Nanobody substitutions against an FHA domain-containing protein

The target was an FHA domain-containing protein from Selenomonadaceae.

Target sequence: MPIMEKQHFGKVQIVEGLDKGMKVEVGSKRINIGRRESNELPLTDMNTSRLHAYVIYEEGNHVLHDAKSLNGTYVNGHRITRKILCSGDRIKVGNTIILYEVN

Starting nanobody (both chains numbered sequentially): QVQLQESGGGLVQAGDSLRLSCTTSGSTSGIERNGWFRQAPGEEREFGASILRSGRTFYADSVKGRFTISRDNAKNTVYLQMNSLKAEDTAVYYCAAIEEIEYYGGTIIIYWGQGTQVTVSS

Modelled complex:
Amino acid sequence: MPIMEKQHFGKVQIVEGLDKGMKVEVGSKRINIGRRESNELPLTDMNTSRLHAYVIYEEGNHVLHDAKSLNGTYVNGHRITRKILCSGDRIKVGNTIILYEVN
Amino acid sequence: QVQLQESGGGLVQAGDSLRLSCTTSGSTSGIERNGWFRQAPGEEREFGASILRSGRTFYADSVKGRFTISRDNAKNTVYLQMNSLKAEDTAVYYCAAIEEIEYYGGTIIIYWGQGTQVTVSS
């Protein structure tokens, strides 16, 4: 196998909430989302769990999982436990809205 | 309690640099994150930069590469170095300190400074 550099296939950007403007590139690395400081996308939103949701790269897709959050994870207004993300999806955790986009 | 005092704002020309300072006083042991936010007239307050207790930093896309957040723990001071300033950087800049209290599963308290005006003329 050649040495695979992580490629940035997309981004998650906070578009609503106190952390609005914060952005993390999304490639093959798991992206943890929530209040915990060690998360890849650490939120200041008190209505989120410390580990609220995460994104993994799986078979060419970014897949969002709810991590048994207290308040749930929503995509485009619908509560989910697992969802294959499409470019333009709006993810709601607590009072924070995150836009997923493919580069 | 925690009190924040910003300084270093002012009127500058596009392309100039400014360094903002935010000194924290009071009980600082619970502060896990520091940040700079900004609010232009008629706009919502928006994230600019943050620095975590670990030293990790985050930047809004609009300032990445131009702004640098740093912290001097001995002085309880957080800095925002702003280079290559643009007219759209004009805003009131607020520093913030975020405390997490582990009691009852963790509660976040956000302390805000009073704000310092940065105006960038073209």
């Amino acid at each position: 196998m050649p040495i695979m550099e992580k490629q940035h296939f997309g981004k998650v950007q906070i578009v609503e909430g106190l952390d609005k403007g914060m952005k993390v590139e999304v490639g093959s690395k798991r992206i943890n989302i929530g209040r915990r400081e060690s998360n890849e996308l650490p939120l200041t939103d008190m209505n989120t769990s410390r580990l609220h949701a995460y994104v993994i790269y799986e078979e060419g897709n970014h897949v969002l999982h709810d991590a048994k959050s207290l308040n749930g994870t929503y995509v485009n207004g619908h509560r989910i436990t697992r969802k294959i993300l499409c470019s333009g999806d709006r993810i709601k955790v607590g009072n924070t809205i995150i836009l997923y986009e493919v580069n | 309690q925690v009190q924040l005092q910003e300084s270093g704002g002012g009127l500058v020309q596009a392309g100039d640099s400014l360094r903002l300072s935010c000194t924290t006083s009071g009980s600082t042991s619970g502060i896990e994150r520091n940040g700079w936010f900004r609010q232009a007239p008629g706009e919502e307050r928006e994230f600019g930069a943050s620095i975590l207790r670990s030293g990790r930093t985050f930047y809004a896309d609009s300032v990445k590469g131009r702004f640098t957040i740093s912290r001097d723990n001995a002085k309880n001071t957080v800095y925002l170095q702003m280079n290559s300033l643009k007219a759209e950087d004009t805003a009131v800049y607020y520093c913030a300190a975020i405390e997490e209290i582990e009691y009852y599963g963790g509660t976040i308290i956000i302390y805000w400074g009073q704000g310092t005006q940065v105006t960038v003329s073209s």

All structures and effects described here were predicted by computation, and none was measured experimentally.

Mutant 1. G105P, G106D and I108L were made together in CDR3 of the starting nanobody, which served as the first parent. G105 had hydrogen-bonded through its backbone to target R35, G106 had grazed the same arginine, and I108 had rested against target R35, T44 and M46. Scoring placed the mutant above the parent in predicted binding, and it became the new parent. P105 kept no stable contact, D106 lay against target R50, and L108 retained R35 and T44. An acid near arginines or a stiffer loop may have helped, but no single substitution could be credited.

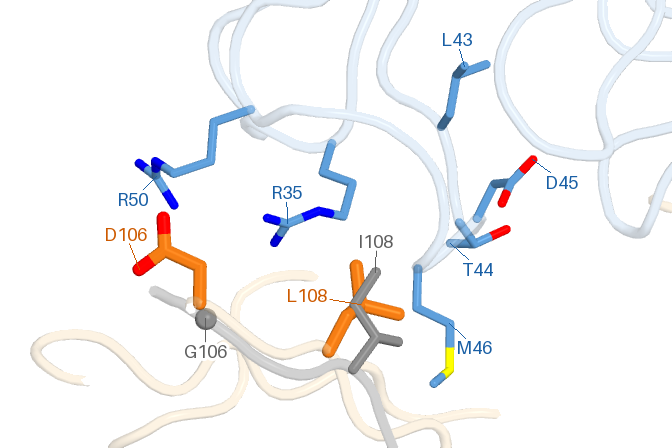
I108L and G106D near target R35, T44, M46 and R50, with old side chains in gray, new ones in orange and target residues in blue. The close-ups each come from a single predicted structure, whose polar contacts are dashed; the text follows the consensus of the predictions, so the two can differ.

Mutant 2. L108R replaced the CDR3 leucine that lay against target R35 and T44. Relative to the parent, it was predicted to be highly detrimental to binding. The model found no reliable placement for the nanobody. A positive charge beside target R35 was probably a poor replacement for a compact hydrophobic contact.

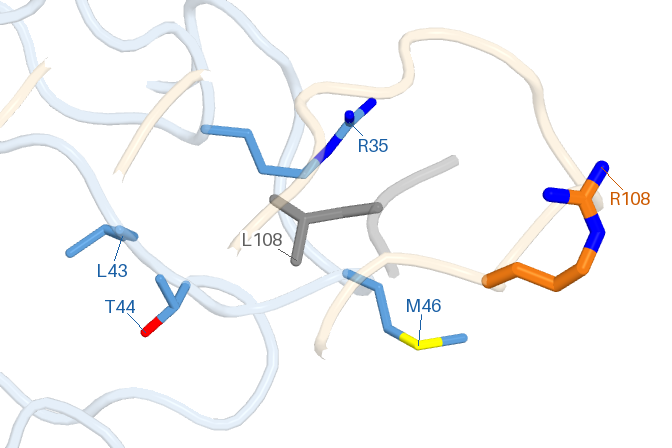
L108R laid onto the parent's pose, with target R35, L43, T44 and M46.

Mutant 3. R53K in CDR2 was combined with I98K and I110Y in CDR3. The R53 backbone had hydrogen-bonded to target E37, and both isoleucines had touched target T44. In predicted standing, this set fell far short of the parent. No trustworthy complex emerged. Putting charge or bulk against T44 could have spoiled the fit, although the three effects could not be separated.

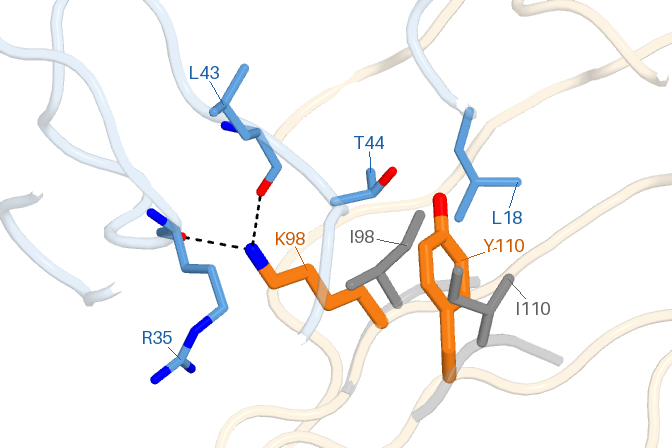
I110Y and I98K near target L18, R35, L43 and T44.

Mutant 4. E100D shortened a CDR3 acid that had formed salt bridges with target R35 and R50. The computed ranking put it above the parent, and it was carried forward. D100 kept both bridges, while the backbone of neighboring I101 gained a hydrogen bond to target R50 and binder D106 lost contact with that arginine. Aspartate carries the same charge as glutamate with one less methylene, which may have drawn the loop closer and left less flexibility to lose on binding.

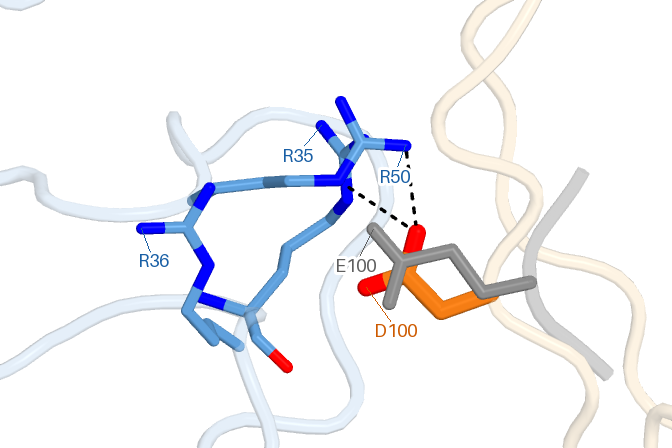
E100D with target R35, R36 and R50.

Mutant 5. T107I altered a CDR3 threonine that had only brushed target R35, M46 and R50. It was predicted to be roughly neutral for binding, so the parent stayed. I107 settled against target M46. Isoleucine and methionine are compatible partners, but this peripheral contact apparently added little.

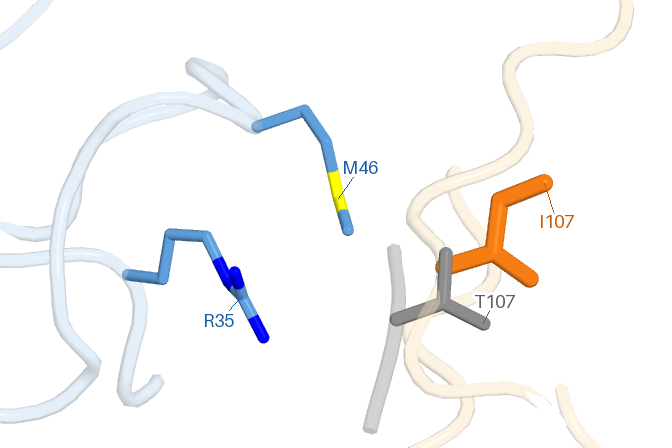
T107I with target R35 and M46.

Mutant 6. R33Y replaced the CDR1 arginine that had hydrogen-bonded to the backbone of target R35 and L43. The mutant greatly underperformed the parent in the predictions, and its binding position was left uncertain. Arginine's guanidinium group can donate hydrogen bonds to several backbone carbonyls at once. Tyrosine, with a rigid ring and a single hydroxyl, probably could not reproduce that anchor.

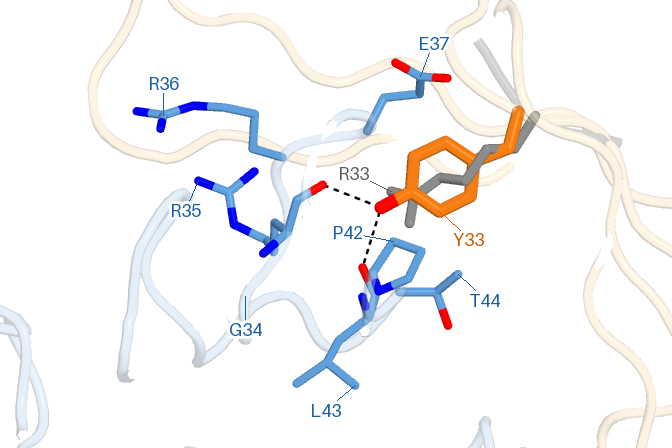
R33Y near target R35, E37, P42, L43 and T44.

Mutant 7. F58L changed the CDR2 phenylalanine that had covered target M22, V24 and P42. Scoring against the target placed its predicted binding about level with the parent's, and F58 was retained. L58 still reached M22 and P42, though no longer V24. This nonpolar patch seemed to accept a sizeable aliphatic side chain about as readily as an aromatic ring.

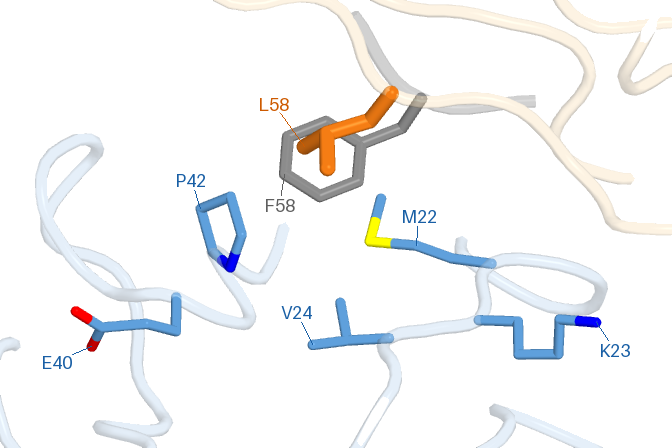
F58L with target M22, V24 and P42.

Mutant 8. F58G removed the same side chain from target M22, V24 and P42. Compared with the parent, it was expected to harm binding severely. G58 made no lasting contact with the target. Unlike leucine, glycine offered nothing to cover the patch, and its extra backbone freedom may also have loosened CDR2.

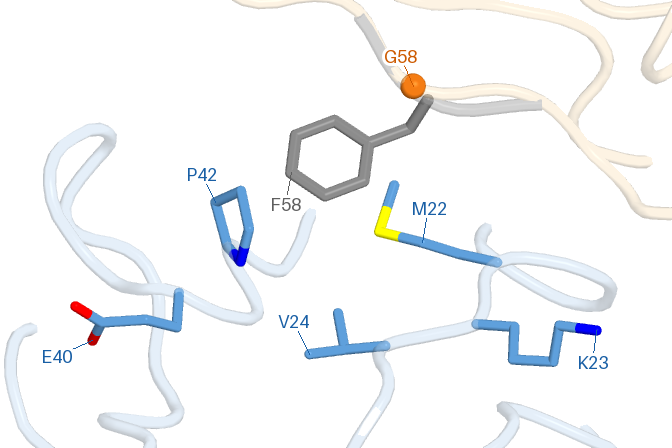
F58G with target M22, V24 and P42.

Mutant 9. D100T put a small, neutral polar residue in place of the CDR3 aspartate paired with target R35 and R50. Its predicted standing was far below the parent's. T100 held no consistent contact, binder I101 and E102 both lost target R50, and binder F58 lost target V24. A new hydrogen bond from the binder's S54 backbone to target E37 did not compensate. A hydroxyl apparently could not substitute for a negative charge between these arginines.

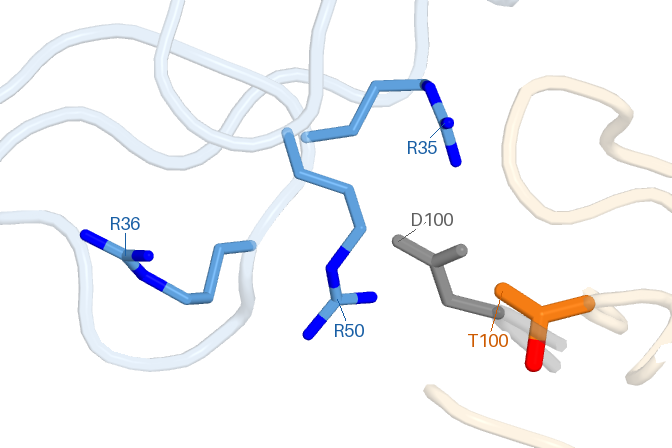
D100T with target R35, R36 and R50.

Mutant 10. Y59E exchanged a CDR2 tyrosine that had made only glancing contact with target G21. The calculation ranked it about level with the parent, which was kept. E59 was just as marginal at G21, and binder L52 lost its contact with target E37. Position 59 probably lay too far outside the interface for its chemistry to matter much.

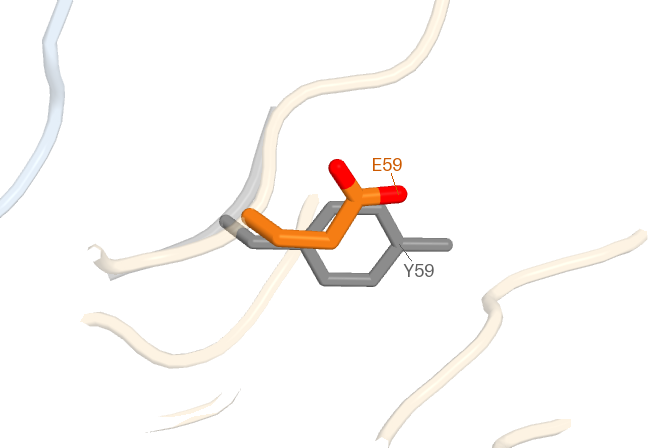
Y59E, with no target residue close enough to be drawn.

Mutant 11. D100L swapped the CDR3 aspartate that bridged target R35 and R50 for a hydrophobic residue of similar branching. It was predicted to be much worse for binding than the parent. L100 only skimmed R35, and binder I101 and E102 again let go of target R50. Backbone hydrogen bonds appeared from binder F47 to target K20 and from binder S54 to target E37, without making up the loss. Shape without charge seemed insufficient here.

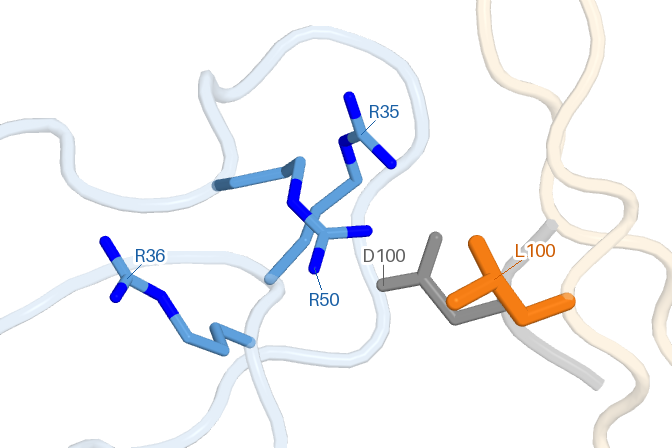
D100L with target R35, R36 and R50.

Mutant 12. F58N placed an amide where the CDR2 ring had met target M22, V24 and P42. The mutant trailed the parent by a wide computed margin and could not be docked with confidence. Asparagine is close to leucine in size, so the contrast with F58L suggested that the patch needed nonpolar character as well as volume. Burying an amide there would cost its hydrogen bonds to water.

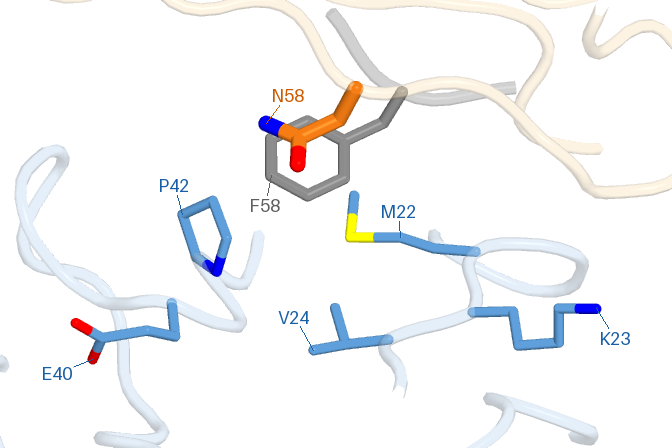
F58N with target M22, V24 and P42.

Mutant 13. L108W enlarged the CDR3 leucine, which in the current parent touched target R35, T44 and M46. Scoring put its predicted binding far below that of the parent. The model gave no dependable arrangement of the two proteins. Tryptophan was probably too bulky for the site, and with L108R this pointed to a preference for a medium-sized aliphatic residue.

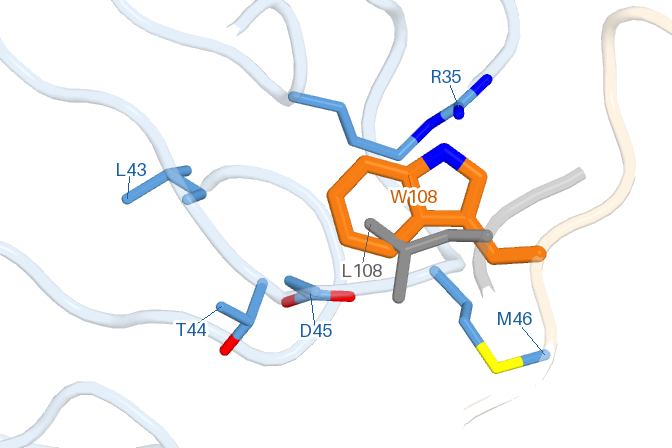
L108W with target R35, T44 and M46.

Mutant 14. D100Y introduced an aromatic ring at the CDR3 position salt-bridged to target R35 and R50. The predicted effect on binding was strongly unfavorable relative to the parent. Y100 scarcely reached either arginine, and binder I101 and E102 lost target R50, although binder R33 and S54 gained hydrogen bonds to target T44 and E37, respectively. Tyrosine can stack on arginine, but it did not do so usefully here. Polar, aliphatic and aromatic replacements had now all fared badly, implicating the missing charge.

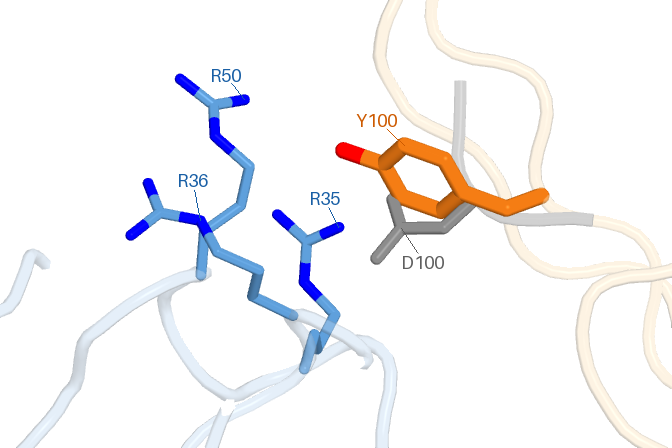
D100Y with target R35, R36 and R50.

Mutant 15. R33Y in CDR1, S54T in CDR2 and L108I in CDR3 were combined. R33 had bonded to the backbone of target R35 and L43, S54 had lightly touched target E37, and L108 had contacted target R35, T44 and M46. Against the parent, the set performed far worse in the predictions and yielded no credible binding geometry. R33Y had done the same alone and was the likeliest cause. Little could be learned about S54T or L108I, the latter of which merely restored the starting residue.

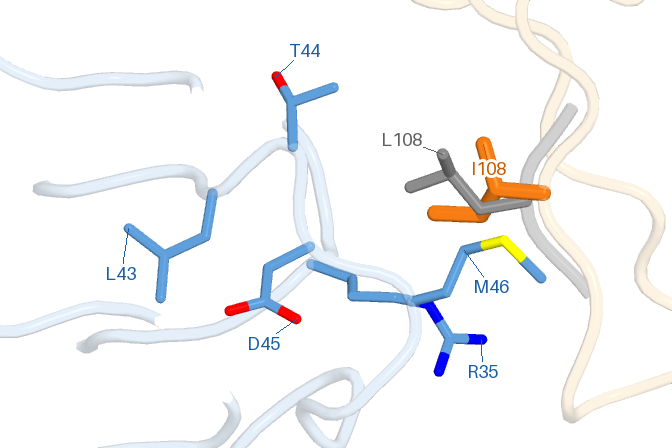
L108I laid onto the parent's pose, with target R35, T44 and M46.

Mutant 16. E32W replaced a CDR1 glutamate that had pressed against target E37, bringing like charges together. The computed ranking left it about even with the parent, and it was not adopted. W32 lay against target E37 and P42. Binder R33 gained a salt bridge to target D19 and a hydrogen bond to target T44 but lost its bond to the R35 backbone, while binder R53 paired with target E37. Any benefit from removing the repulsion may have been offset by the rearrangement of R33.

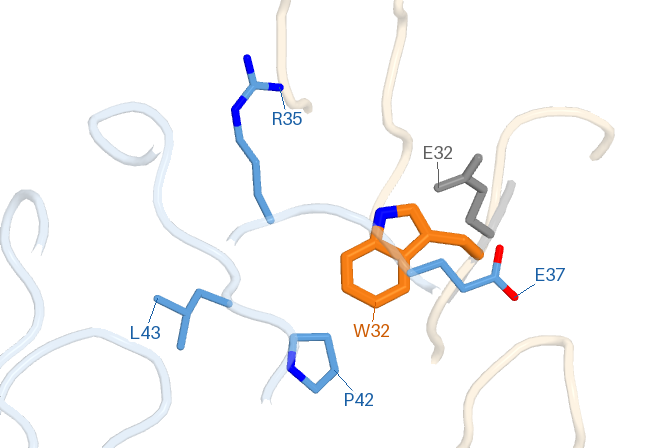
E32W with target R35, E37, P42 and L43.

Mutant 17. L52H changed the CDR2 leucine that had sat against target E37 and P42. It was expected to weaken binding greatly relative to the parent. H52 kept both contacts and added hydrogen bonds to the backbone and side chain of E37, while binder R56 shifted a hydrogen bond from the backbone of target E40 to that of S38. These contacts did not explain the drop. The cost of burying a polar ring was one possibility, since new hydrogen bonds must repay those lost to water.

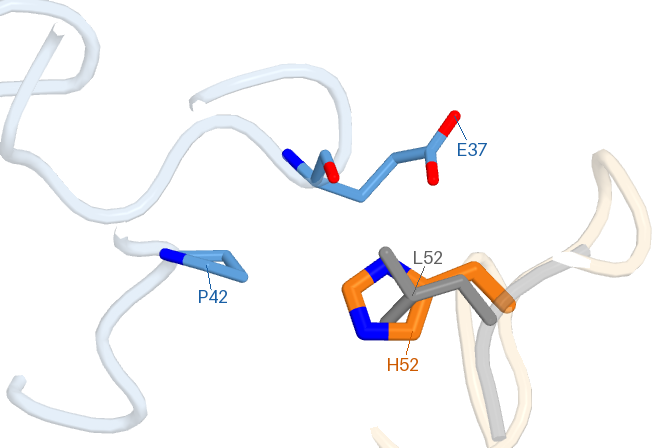
L52H with target E37 and P42.

Mutant 18. E32D shortened the CDR1 glutamate that had lain against target E37 with their negative charges close. In predicted standing it outperformed the parent, and it was kept. D32 still touched E37, but the close approach of like charges was gone. Binder R53 lost its backbone hydrogen bond to E37, and binder F58 lost target V24. The shorter acid may have eased the repulsion while, unlike tryptophan, leaving R33's backbone anchors intact.

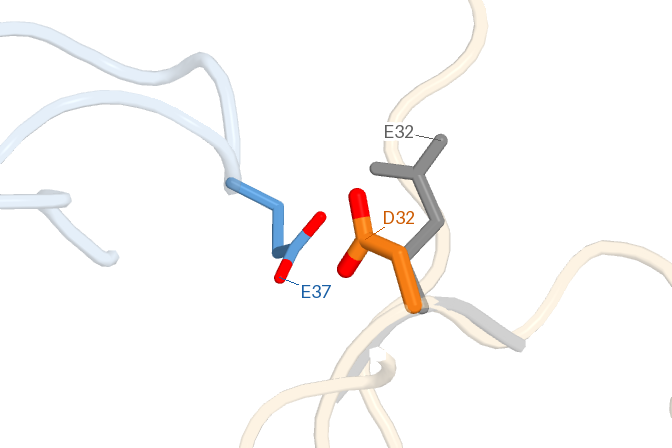
E32D with target E37.

The best design overall was mutant 18, carrying E32D, E100D, G105P, G106D and I108L. Its predicted binding ranked far above that of the starting nanobody, and its interface was modelled with confidence.

Final sequence: QVQLQESGGGLVQAGDSLRLSCTTSGSTSGIDRNGWFRQAPGEEREFGASILRSGRTFYADSVKGRFTISRDNAKNTVYLQMNSLKAEDTAVYYCAAIEDIEYYPDTLIIYWGQGTQVTVSS

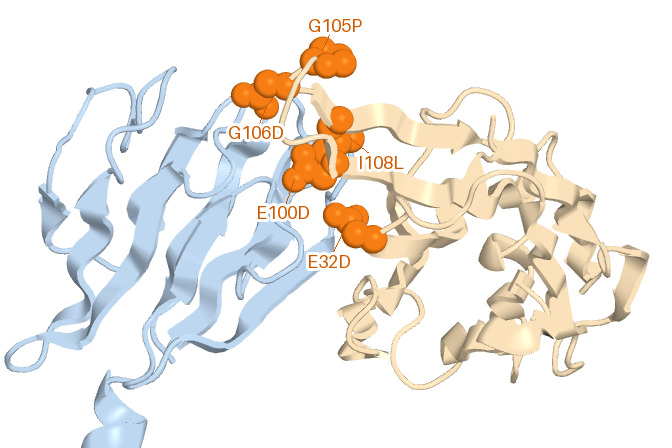
The whole final complex, with the target in pale blue, the binder in pale orange and side chains that differ from the start as orange spheres.

Taken together, the predictions favored an acidic CDR3 facing target R35 and R50. Binder position 100 needed a negative charge, preferably aspartate, and D106 also bridged both arginines in the final model. Arginine was favored at binder position 33, where it gripped the backbone of target R35 and L43. Medium-sized aliphatic residues suited position 108, against target R35, T44 and M46, and position 52, against target E37 and P42. Position 58 needed a substantial hydrophobic side chain, phenylalanine or leucine, over target M22 and P42. At position 32, beside target E37, aspartate was preferred to glutamate or tryptophan.

Binder positions 59 and 107 tolerated the substitutions tried. The nanobody's framework also contributed, with F37 and W112 on target L18, F47 on target D19 and M22, and D61 on target Q13 and K23, but these positions were never varied. The predictions argued against a neutral residue at binder position 100, tyrosine at 33, arginine or tryptophan at 108, glycine or asparagine at 58, and histidine at 52, even though that histidine added hydrogen bonds.